Mutating a nanobody against an Actinoplanes DUF4375 protein

A phenylalanine, set in a helix just beyond a run of glycines, is the landmark of a largely helical site on the target, a DUF4375 domain-containing protein from Actinoplanes. The binder is a nanobody, numbered sequentially along its chain. Every structure and every effect on binding described here comes from computation, not from experiment.

Target sequence: MNGLDTIWNQACDYGADGEVPQGTPPGIEHLASLLRVYNSAMGGGLGFALEVNEPFRVRNAIIALRYFELGEAADFLQDVLDRSLNGESPDSLPSDEDFHRLVDDGPNPISRAFKAKAAKVPADFSRQ

Starting nanobody: EVQLVESGGGLVQAGGSLRLSCVASGIIVSTHPLAWYRQPPGNERDWVATIRGDKTRYADSVKGRFTVSRDNAKNTLYLQMNSLEPEDTATYYCWDYKDHIWGQGTLVTVSS

The two are predicted to dock like this:
């Protein structure tokens, strides 16, 4: 749908702000939480993403991954977060390559999951 | 307070070159991880290139054709784009990972 790129772009902006306006559709809020962490990881790697995002934001991204039915990626990110919070060395954390395989292998899996969810539950992406 | 302003976009023929600029205010460019993203028409905003300290990273689709750099004296981030293809048509955004700030974007159109 022509409006999906607008929603994605809006979610990028909301993710950057770190909050959404009252009344923001829940699907867009999830996408914003996810893209904040995903964009950090794509540009700077997982270690960088954990450096620049507070743990609660990473937890919100994990919730969003599950909402978009990307459970394997959600489990991966949860394991990375738990190990980081337990003080494990950056060298011992799962590699960026493993994460990228789950979220950026071939066609963008997050983009496909977003489009699929928006098609199945359009109300979650429509403003009230 | 923190502001990023992109410029240098325009219409260019396939095979051509273009250099984008991102002028920063409220930060010192050399101390912040910065990136270029792009949003093709009808598609999602995607990562293009990152500069962090002396390290650079590139998306596979632009490796060898695009170069990210900065001029600290002008507090400006650059994206040199060579061998442009119609698929590079997009609005290009500058991004500050540390402050989580987007620029307004600059449109690049590559004609065949």
């Amino acid at each position: 749908m022509n409006g999906l790129d607008t929603i994605w772009n809006q979610a990028c902006d909301y993710g950057a702000d770190g909050e959404v306006p009252q009344g923001t559709p829940p699907g867009i809020e999830h996408l914003a939480s996810l893209l904040r962490v995903y964009n950090s990881a794509m540009g700077g790697g997982l270690g960088f993403a954990l450096e620049v995002n507070e743990p609660f934001r990473v937890r919100n991204a994990i919730i969003a991954l599950r909402y978009f039915e990307l459970g394997e990626a959600a489990d991966f990110l949860q394991d990375v977060l738990d190990r980081s919070l337990n003080g494990e060395s950056p060298d011992s954390l799962p590699s960026d390559e493993d994460f990228h395989r789950l979220v950026d292998d071939g066609p963008n899996p997050i983009s496909r999951a977003f489009k699929a969810k928006a098609a199945k539950v359009p109300a979650d992406f429509s403003r009230q | 307070e923190v502001q990023l302003v992109e410029s240098g976009g325009g219409l260019v023929q396939a095979g051509g070159s273009l250099r984008l600029s991102c002028v920063a205010s409220g930060i010192i460019v050399s101390t912040h991880p910065l990136a270029w993203y792009r949003q093709p028409p009808g598609n999602e905003r995607d990562w293009v290139a990152t500069i962090r300290g002396d390290k650079t990273r590139y998306a596979d689709s632009v490796k060898g054709r695009f170069t990210v750099s900065r001029d600290n004296a002008k507090n400006t981030l650059y994206l040199q784009m060579n061998s442009l293809e119609p698929e590079d048509t997009a609005t290009y955004y500058c991004w500050d990972y540390k402050d989580h700030i987007w620029g307004q974007g600059t449109l690049v159109t590559v004609s065949s």

Each candidate is made from the best design so far, called the reference, and compared with it. The first reference is the starting nanobody, which the model cannot place on the target with confidence.

Candidate 1. The first mutation is histidine 100 to isoleucine, in the binder's CDR3 loop, where no contacts can yet be assigned. When it is introduced into the reference, predicted binding declines. The nanobody still has no reliable placement, so there is no structural explanation to offer.

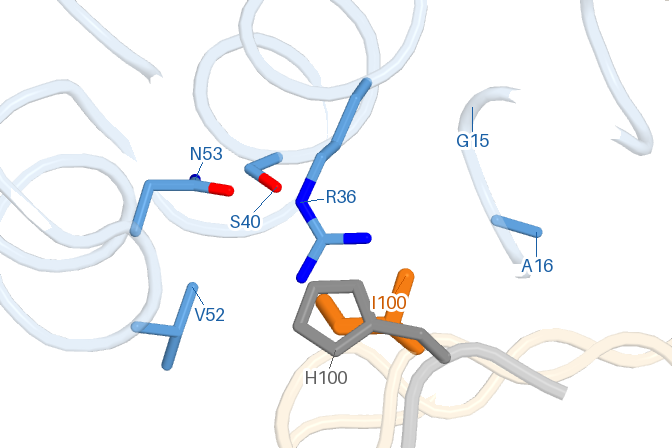
Histidine 100 to isoleucine near target Ala16, Arg36 and Val52, with the old side chain gray, the new one orange and target residues blue. Dashes in these pictures mark polar contacts in a single prediction; a bond that most other predictions lack is treated as absent in the text.

Candidate 2. Arginine 57 to glutamate reverses a charge in CDR2, again at a residue with no known partners. By the model's reckoning, this variant is a weaker binder than the reference. Its position on the target remains uncertain, so the loss cannot be traced to any particular charge pairing.

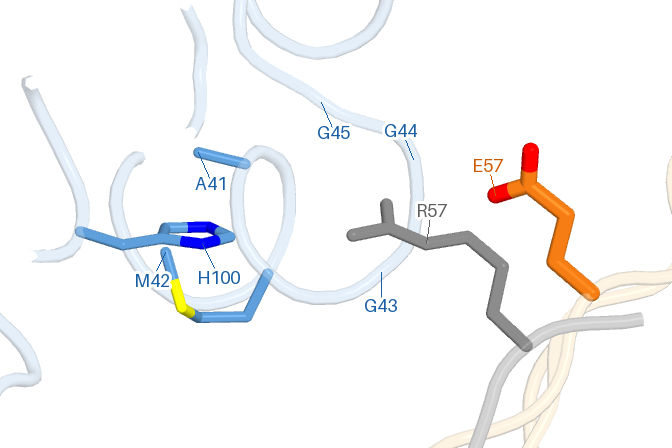
Arginine 57 to glutamate, with target Met42, Gly43 and Gly44.

Candidate 3. Here proline 33 to lysine is examined, replacing a rigid CDR1 residue, its contacts also unknown, with a long, charged one. Predicted binding is diminished by it. The complex is still too ill-defined to say why, and the starting design remains the reference.

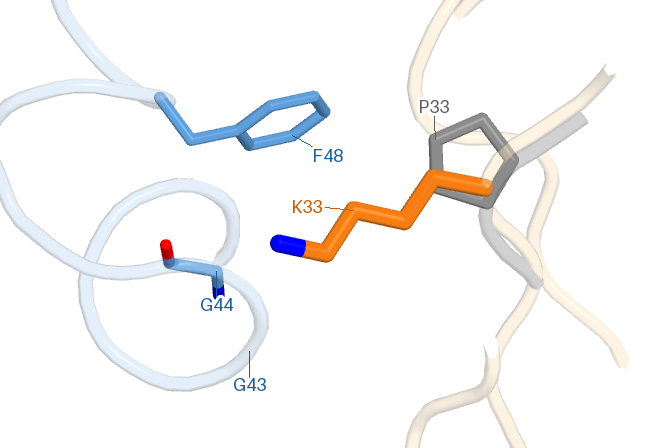
Proline 33 to lysine, with target Gly43, Gly44 and Phe48.

Candidate 4. Tyrosine 97 to leucine exchanges a CDR3 aromatic with no assignable contacts for a smaller, purely nonpolar side chain. When it is introduced, predicted binding improves greatly. The nanobody now docks convincingly, with Leu97 resting on target Gly43 and Phe48. Glycine has no side chain and lets a partner come close, while phenylalanine offers a greasy face. Leucine probably fits this surface where tyrosine is too bulky or too polar. The mutation is carried forward in a new reference.

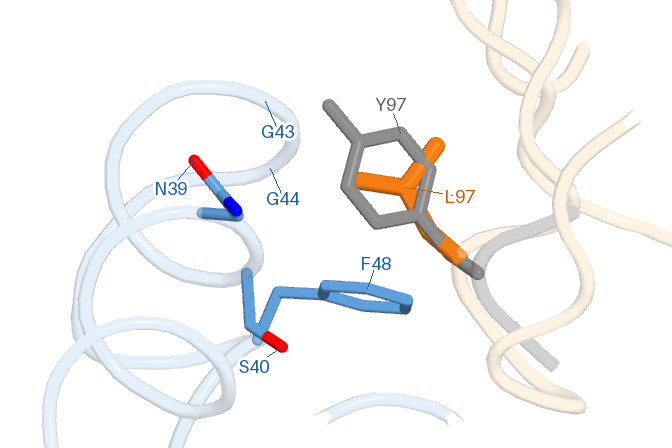
Tyrosine 97 to leucine, with target Ser40, Gly43 and Phe48.

Candidate 5. The mutation is histidine 100 to tryptophan. In the docked reference, His100 lies against target Ala16, Arg36 and Val52, and hydrogen bonds to Arg36 and the Val52 backbone. By the model's reckoning, the tryptophan variant binds more weakly. It keeps those neighbors and reaches target Asn53, but makes neither hydrogen bond. Elsewhere, binder Gly42 and Glu44 find new partners, while Glu44 loses its salt bridge to target Lys115 and binder Trp102 no longer leans on target Cys12. The double ring may be too large to fit without disturbing its surroundings.

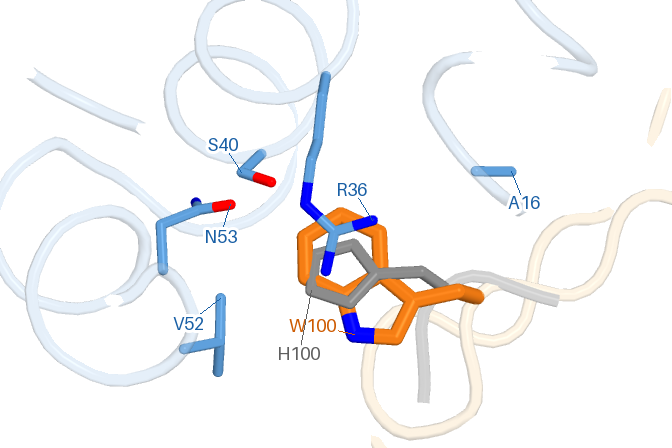
Histidine 100 to tryptophan, with target Ala16, Arg36, Val52 and Asn53.

Candidate 6. Here leucine 97 to glutamine is examined, at the residue that covers target Gly43 and Phe48. Predicted binding is sharply diminished, and the model can no longer settle on a docked arrangement. Glutamine is close to leucine in size, so its polar amide is the likely problem, being costly to bury against a nonpolar surface.

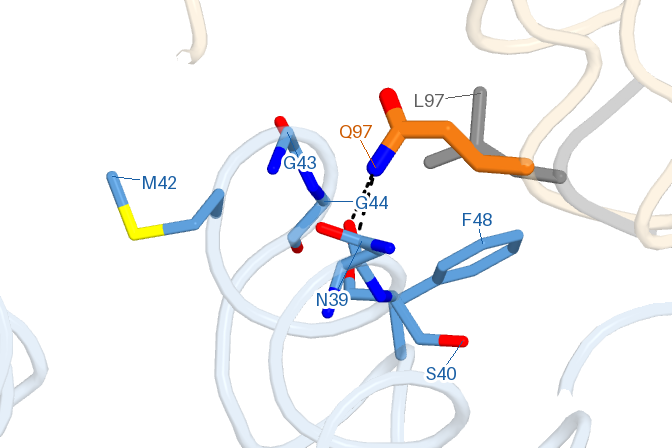
Leucine 97 to glutamine, with target Gly43, Gly44 and Phe48.

Candidate 7. Arginine 52 to proline alters a CDR2 residue that lies along target Phe48 and forms a salt bridge with target Glu51. When it is introduced, predicted binding declines steeply. Pro52 keeps no consistent contact with the target. It offers neither arginine's reach nor its charge, and its ring may also constrain the loop.

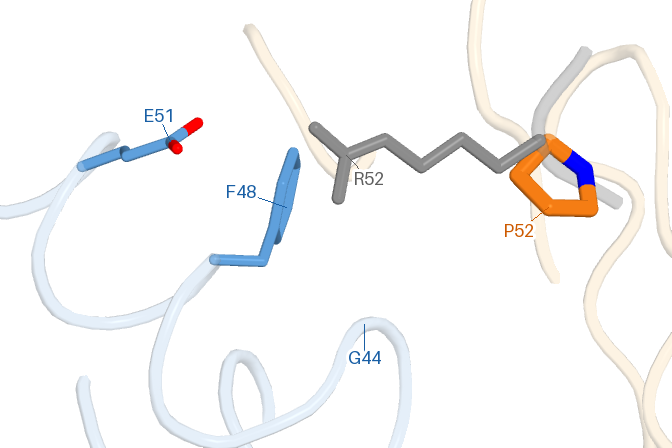
Arginine 52 to proline, with target Gly44, Phe48 and Glu51.

Candidate 8. Leucine 97 to histidine puts an imidazole ring at the position facing target Gly43 and Phe48. By the model's reckoning, this variant is a far weaker binder than the reference, and its placement becomes unreliable. Together with tyrosine and glutamine, it suggests that this spot does not welcome polar groups.

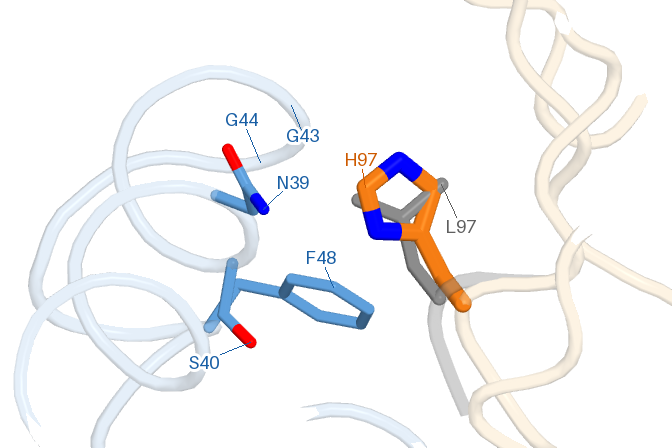
Leucine 97 to histidine, with target Gly43, Gly44 and Phe48.

Candidate 9. Here proline 33 to threonine is examined. In the reference, Pro33 touches target Phe48. Predicted binding is diminished by the mutation. Thr33 still meets Phe48, and binder Gly42 and Trp102 gain contacts, but binder Arg45 loses its salt bridge to target Asp13. The local contacts do not explain the decline, though proline's rigid, nonpolar ring may simply be the better neighbor for a phenylalanine.

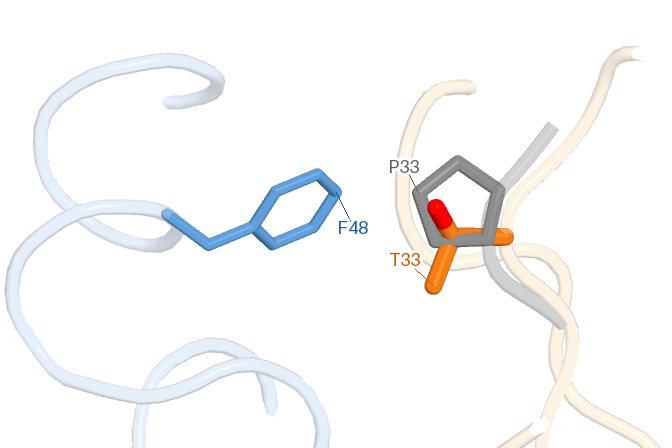
Proline 33 to threonine, with target Phe48.

Candidate 10. Histidine 100 to glutamate places a negative charge where histidine meets target Ala16, Arg36 and Val52. When it is introduced, predicted binding falls heavily, and the model loses confidence in the docking. A nearby arginine does not guarantee a useful salt bridge. Alanine, valine and the stem of arginine form a mostly nonpolar setting, which probably suits a carboxylate poorly.

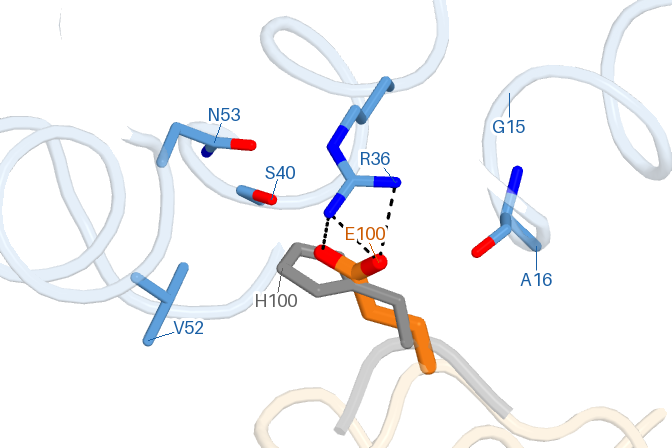
Histidine 100 to glutamate, with target Ala16, Arg36 and Val52.

Candidate 11. Arginine 52 to glycine removes the side chain that spans target Phe48 and Glu51. By the model's reckoning, the glycine variant is a much weaker binder, with no dependable position on the target. Since glycine imposes none of proline's rigidity, the loss of the arginine side chain is the simplest explanation for both results.

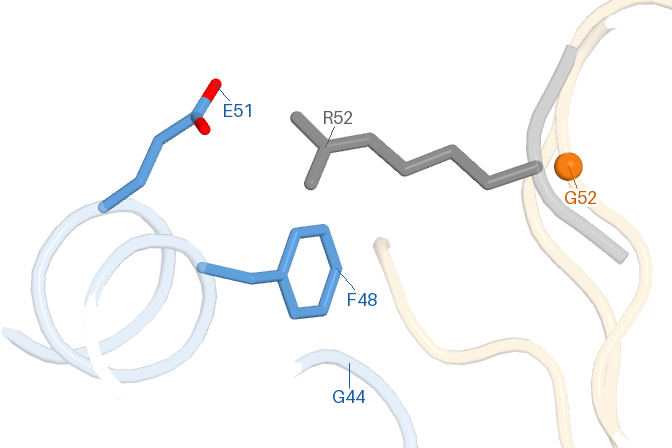
Arginine 52 to glycine, with target Gly44, Phe48 and Glu51.

Candidate 12. Here arginine 52 to tyrosine is examined, offering target Phe48 and Glu51 a large, neutral aromatic in place of their charged partner. Predicted binding is diminished, though less than with proline or glycine. Tyr52 makes no lasting contact. Binder Glu44 also loses its salt bridge to target Lys115, and binder Trp102 its hydrogen bond to the target Cys12 backbone. Bulk alone seems unable to replace a flexible, positive side chain.

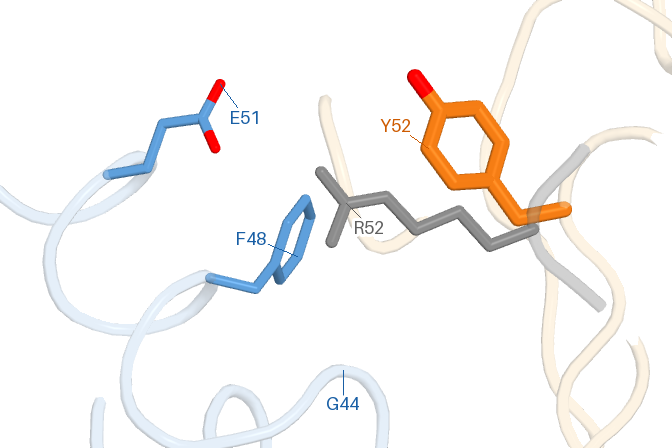
Arginine 52 to tyrosine, with target Gly44, Phe48 and Glu51.

Candidate 13. Leucine 97 to valine shortens the side chain on target Gly43 and Phe48 while keeping it nonpolar. When it is introduced, predicted binding declines, although the complex stays docked. Val97 keeps both partners and adds target Ser40, and binder Pro33, Tyr37 and Arg45 pick up contacts. However, binder Tyr37 and Thr50 lose their hydrogen bonds to the Gly43 backbone, and binder Trp47 no longer presses on that glycine. Valine appears to have suitable chemistry, but a shape that seats the nanobody less well.

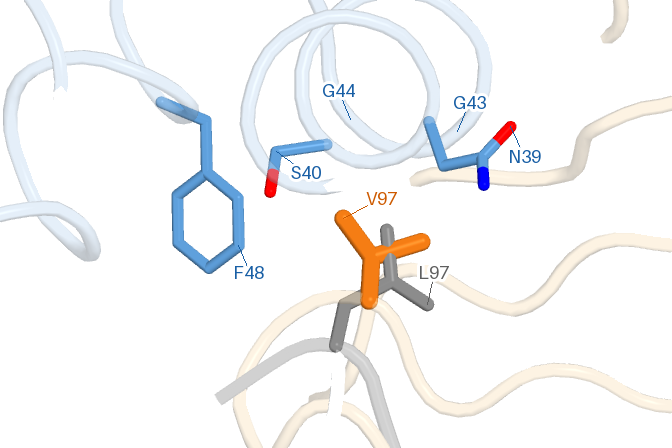
Leucine 97 to valine, with target Ser40, Gly43 and Phe48.

Candidate 14. Histidine 100 to phenylalanine keeps a single ring against target Ala16, Arg36 and Val52, but removes the nitrogens that hydrogen bond there. By the model's reckoning, this variant is a stronger binder than the reference. Phe100 holds the same neighbors and adds target Asn53. Binder Gly42 gains a backbone hydrogen bond to target Asp5 and binder Glu44 meets target Asn108, while the salt bridges from binder Glu44 and Arg45 disappear. A nonpolar ring smaller than tryptophan's probably packs well enough to outweigh the lost polar contacts. The new reference carries Leu97 and Phe100.

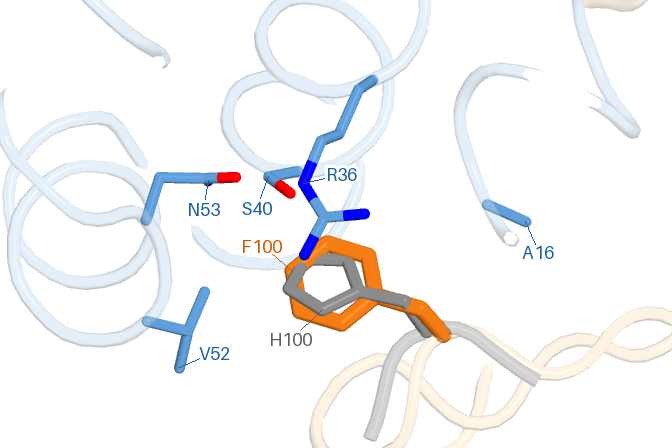
Histidine 100 to phenylalanine, with target Ala16, Arg36, Val52 and Asn53.

Candidate 15. Here phenylalanine 100 to glycine is examined, deleting the ring that contacts target Ala16, Arg36, Val52 and Asn53. Predicted binding is diminished by it. Gly100 only grazes Ala16 and Arg36, which supports the idea that the ring contributes by filling this space.

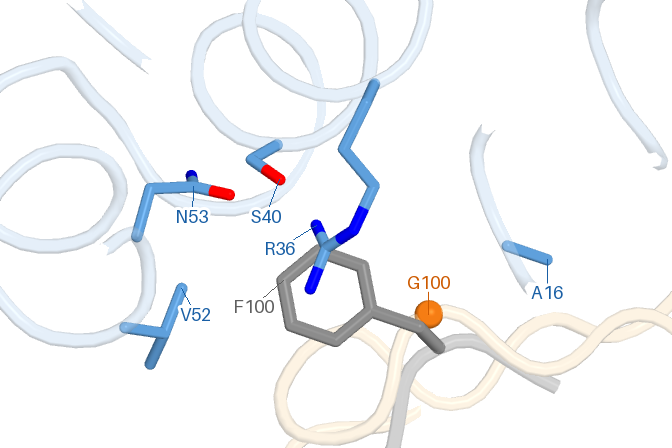
Phenylalanine 100 to glycine, with target Ala16, Arg36, Val52 and Asn53.

Candidate 16. Phenylalanine 100 to tyrosine adds a hydroxyl to the ring lying among target Ala16, Arg36, Val52 and Asn53. When it is introduced, predicted binding drops sharply, further than with glycine. Yet Tyr100 still sits against Ala16, Arg36 and Val52, and it hydrogen bonds to Asn53 and the Val52 backbone. These contacts do not account for the loss. The hydroxyl may crowd the site, or cost more to bury than its bonds repay.

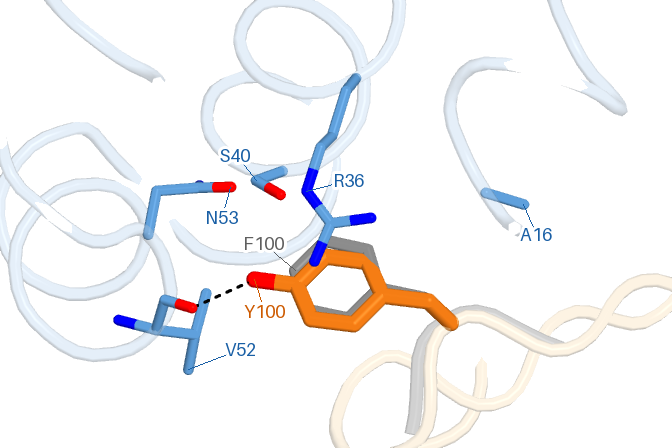
Phenylalanine 100 to tyrosine, with target Ala16, Arg36, Val52 and Asn53.

Candidate 17. Tryptophan 95 to phenylalanine shrinks an aromatic at the base of CDR3 that touches target Asn39 and Ser40. By the model's reckoning, the phenylalanine variant is a stronger binder than the reference. Phe95 has no persistent contact with the target, so direct interactions cannot explain the gain. The smaller ring may leave its neighbors more room to settle. This mutation is kept.

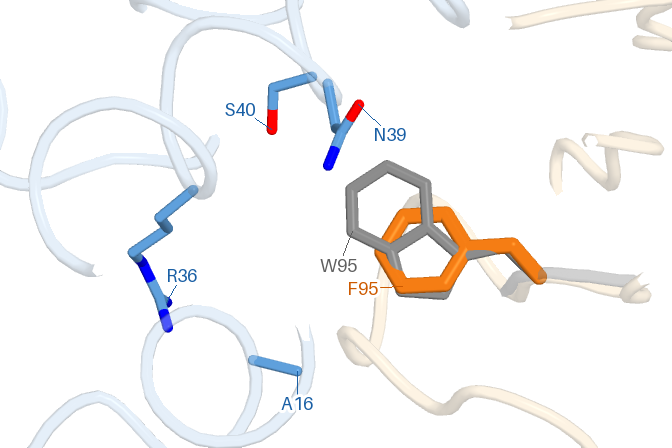
Tryptophan 95 to phenylalanine, with target Asn39 and Ser40.

The best design overall is candidate 17, which combines tyrosine 97 to leucine, histidine 100 to phenylalanine and tryptophan 95 to phenylalanine. Its interface is modelled with confidence, and it is predicted to bind far better than the starting nanobody.

Final nanobody: EVQLVESGGGLVQAGGSLRLSCVASGIIVSTHPLAWYRQPPGNERDWVATIRGDKTRYADSVKGRFTVSRDNAKNTLYLQMNSLEPEDTATYYCFDLKDFIWGQGTLVTVSS

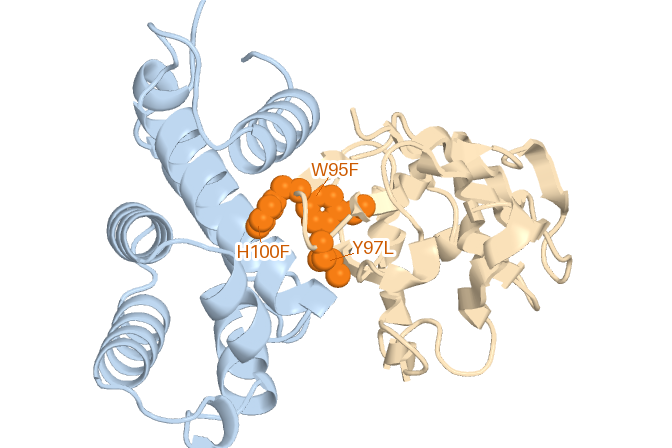
The whole final complex, with the target pale blue, the binder pale orange and the side chains that differ from the start as orange spheres.

The predictions favor a binder that covers target Gly43 and Phe48 with a medium-sized aliphatic side chain at position 97, where leucine does best. Around it, binder Pro33 and Arg52 flank Phe48, and both outperform every replacement tried, although the salt bridge from Arg52 is absent from the final model. Against target Ala16, Arg36 and Val52, they favor a plain phenyl ring at binder position 100. At position 95, they prefer phenylalanine to the bulkier tryptophan.

Exposed target backbone calls for hydrogen bond donors. In the final model, binder Thr50 and Arg57 bond to the backbone around target Met42 and Gly43, while binder Tyr37 and Trp102 bond to that of target Asn39 and Cys12, respectively. The framework extends the interface, with binder Trp47 on target Met42 and Gly43, and binder Gln39, Gly42, Glu44 and Arg45 reaching target Asp5, Trp8, Asn9, Asn108 and Ser111 between them. Of these supporting residues, only Arg57 is tested by mutation, and only in an undocked design.

The predictions argue most strongly against polar side chains at binder position 97, glutamate or tyrosine at 100, and stripping away the arginine side chain at 52. At positions 97 and 100, they favor a close nonpolar fit over extra hydrogen bonding groups.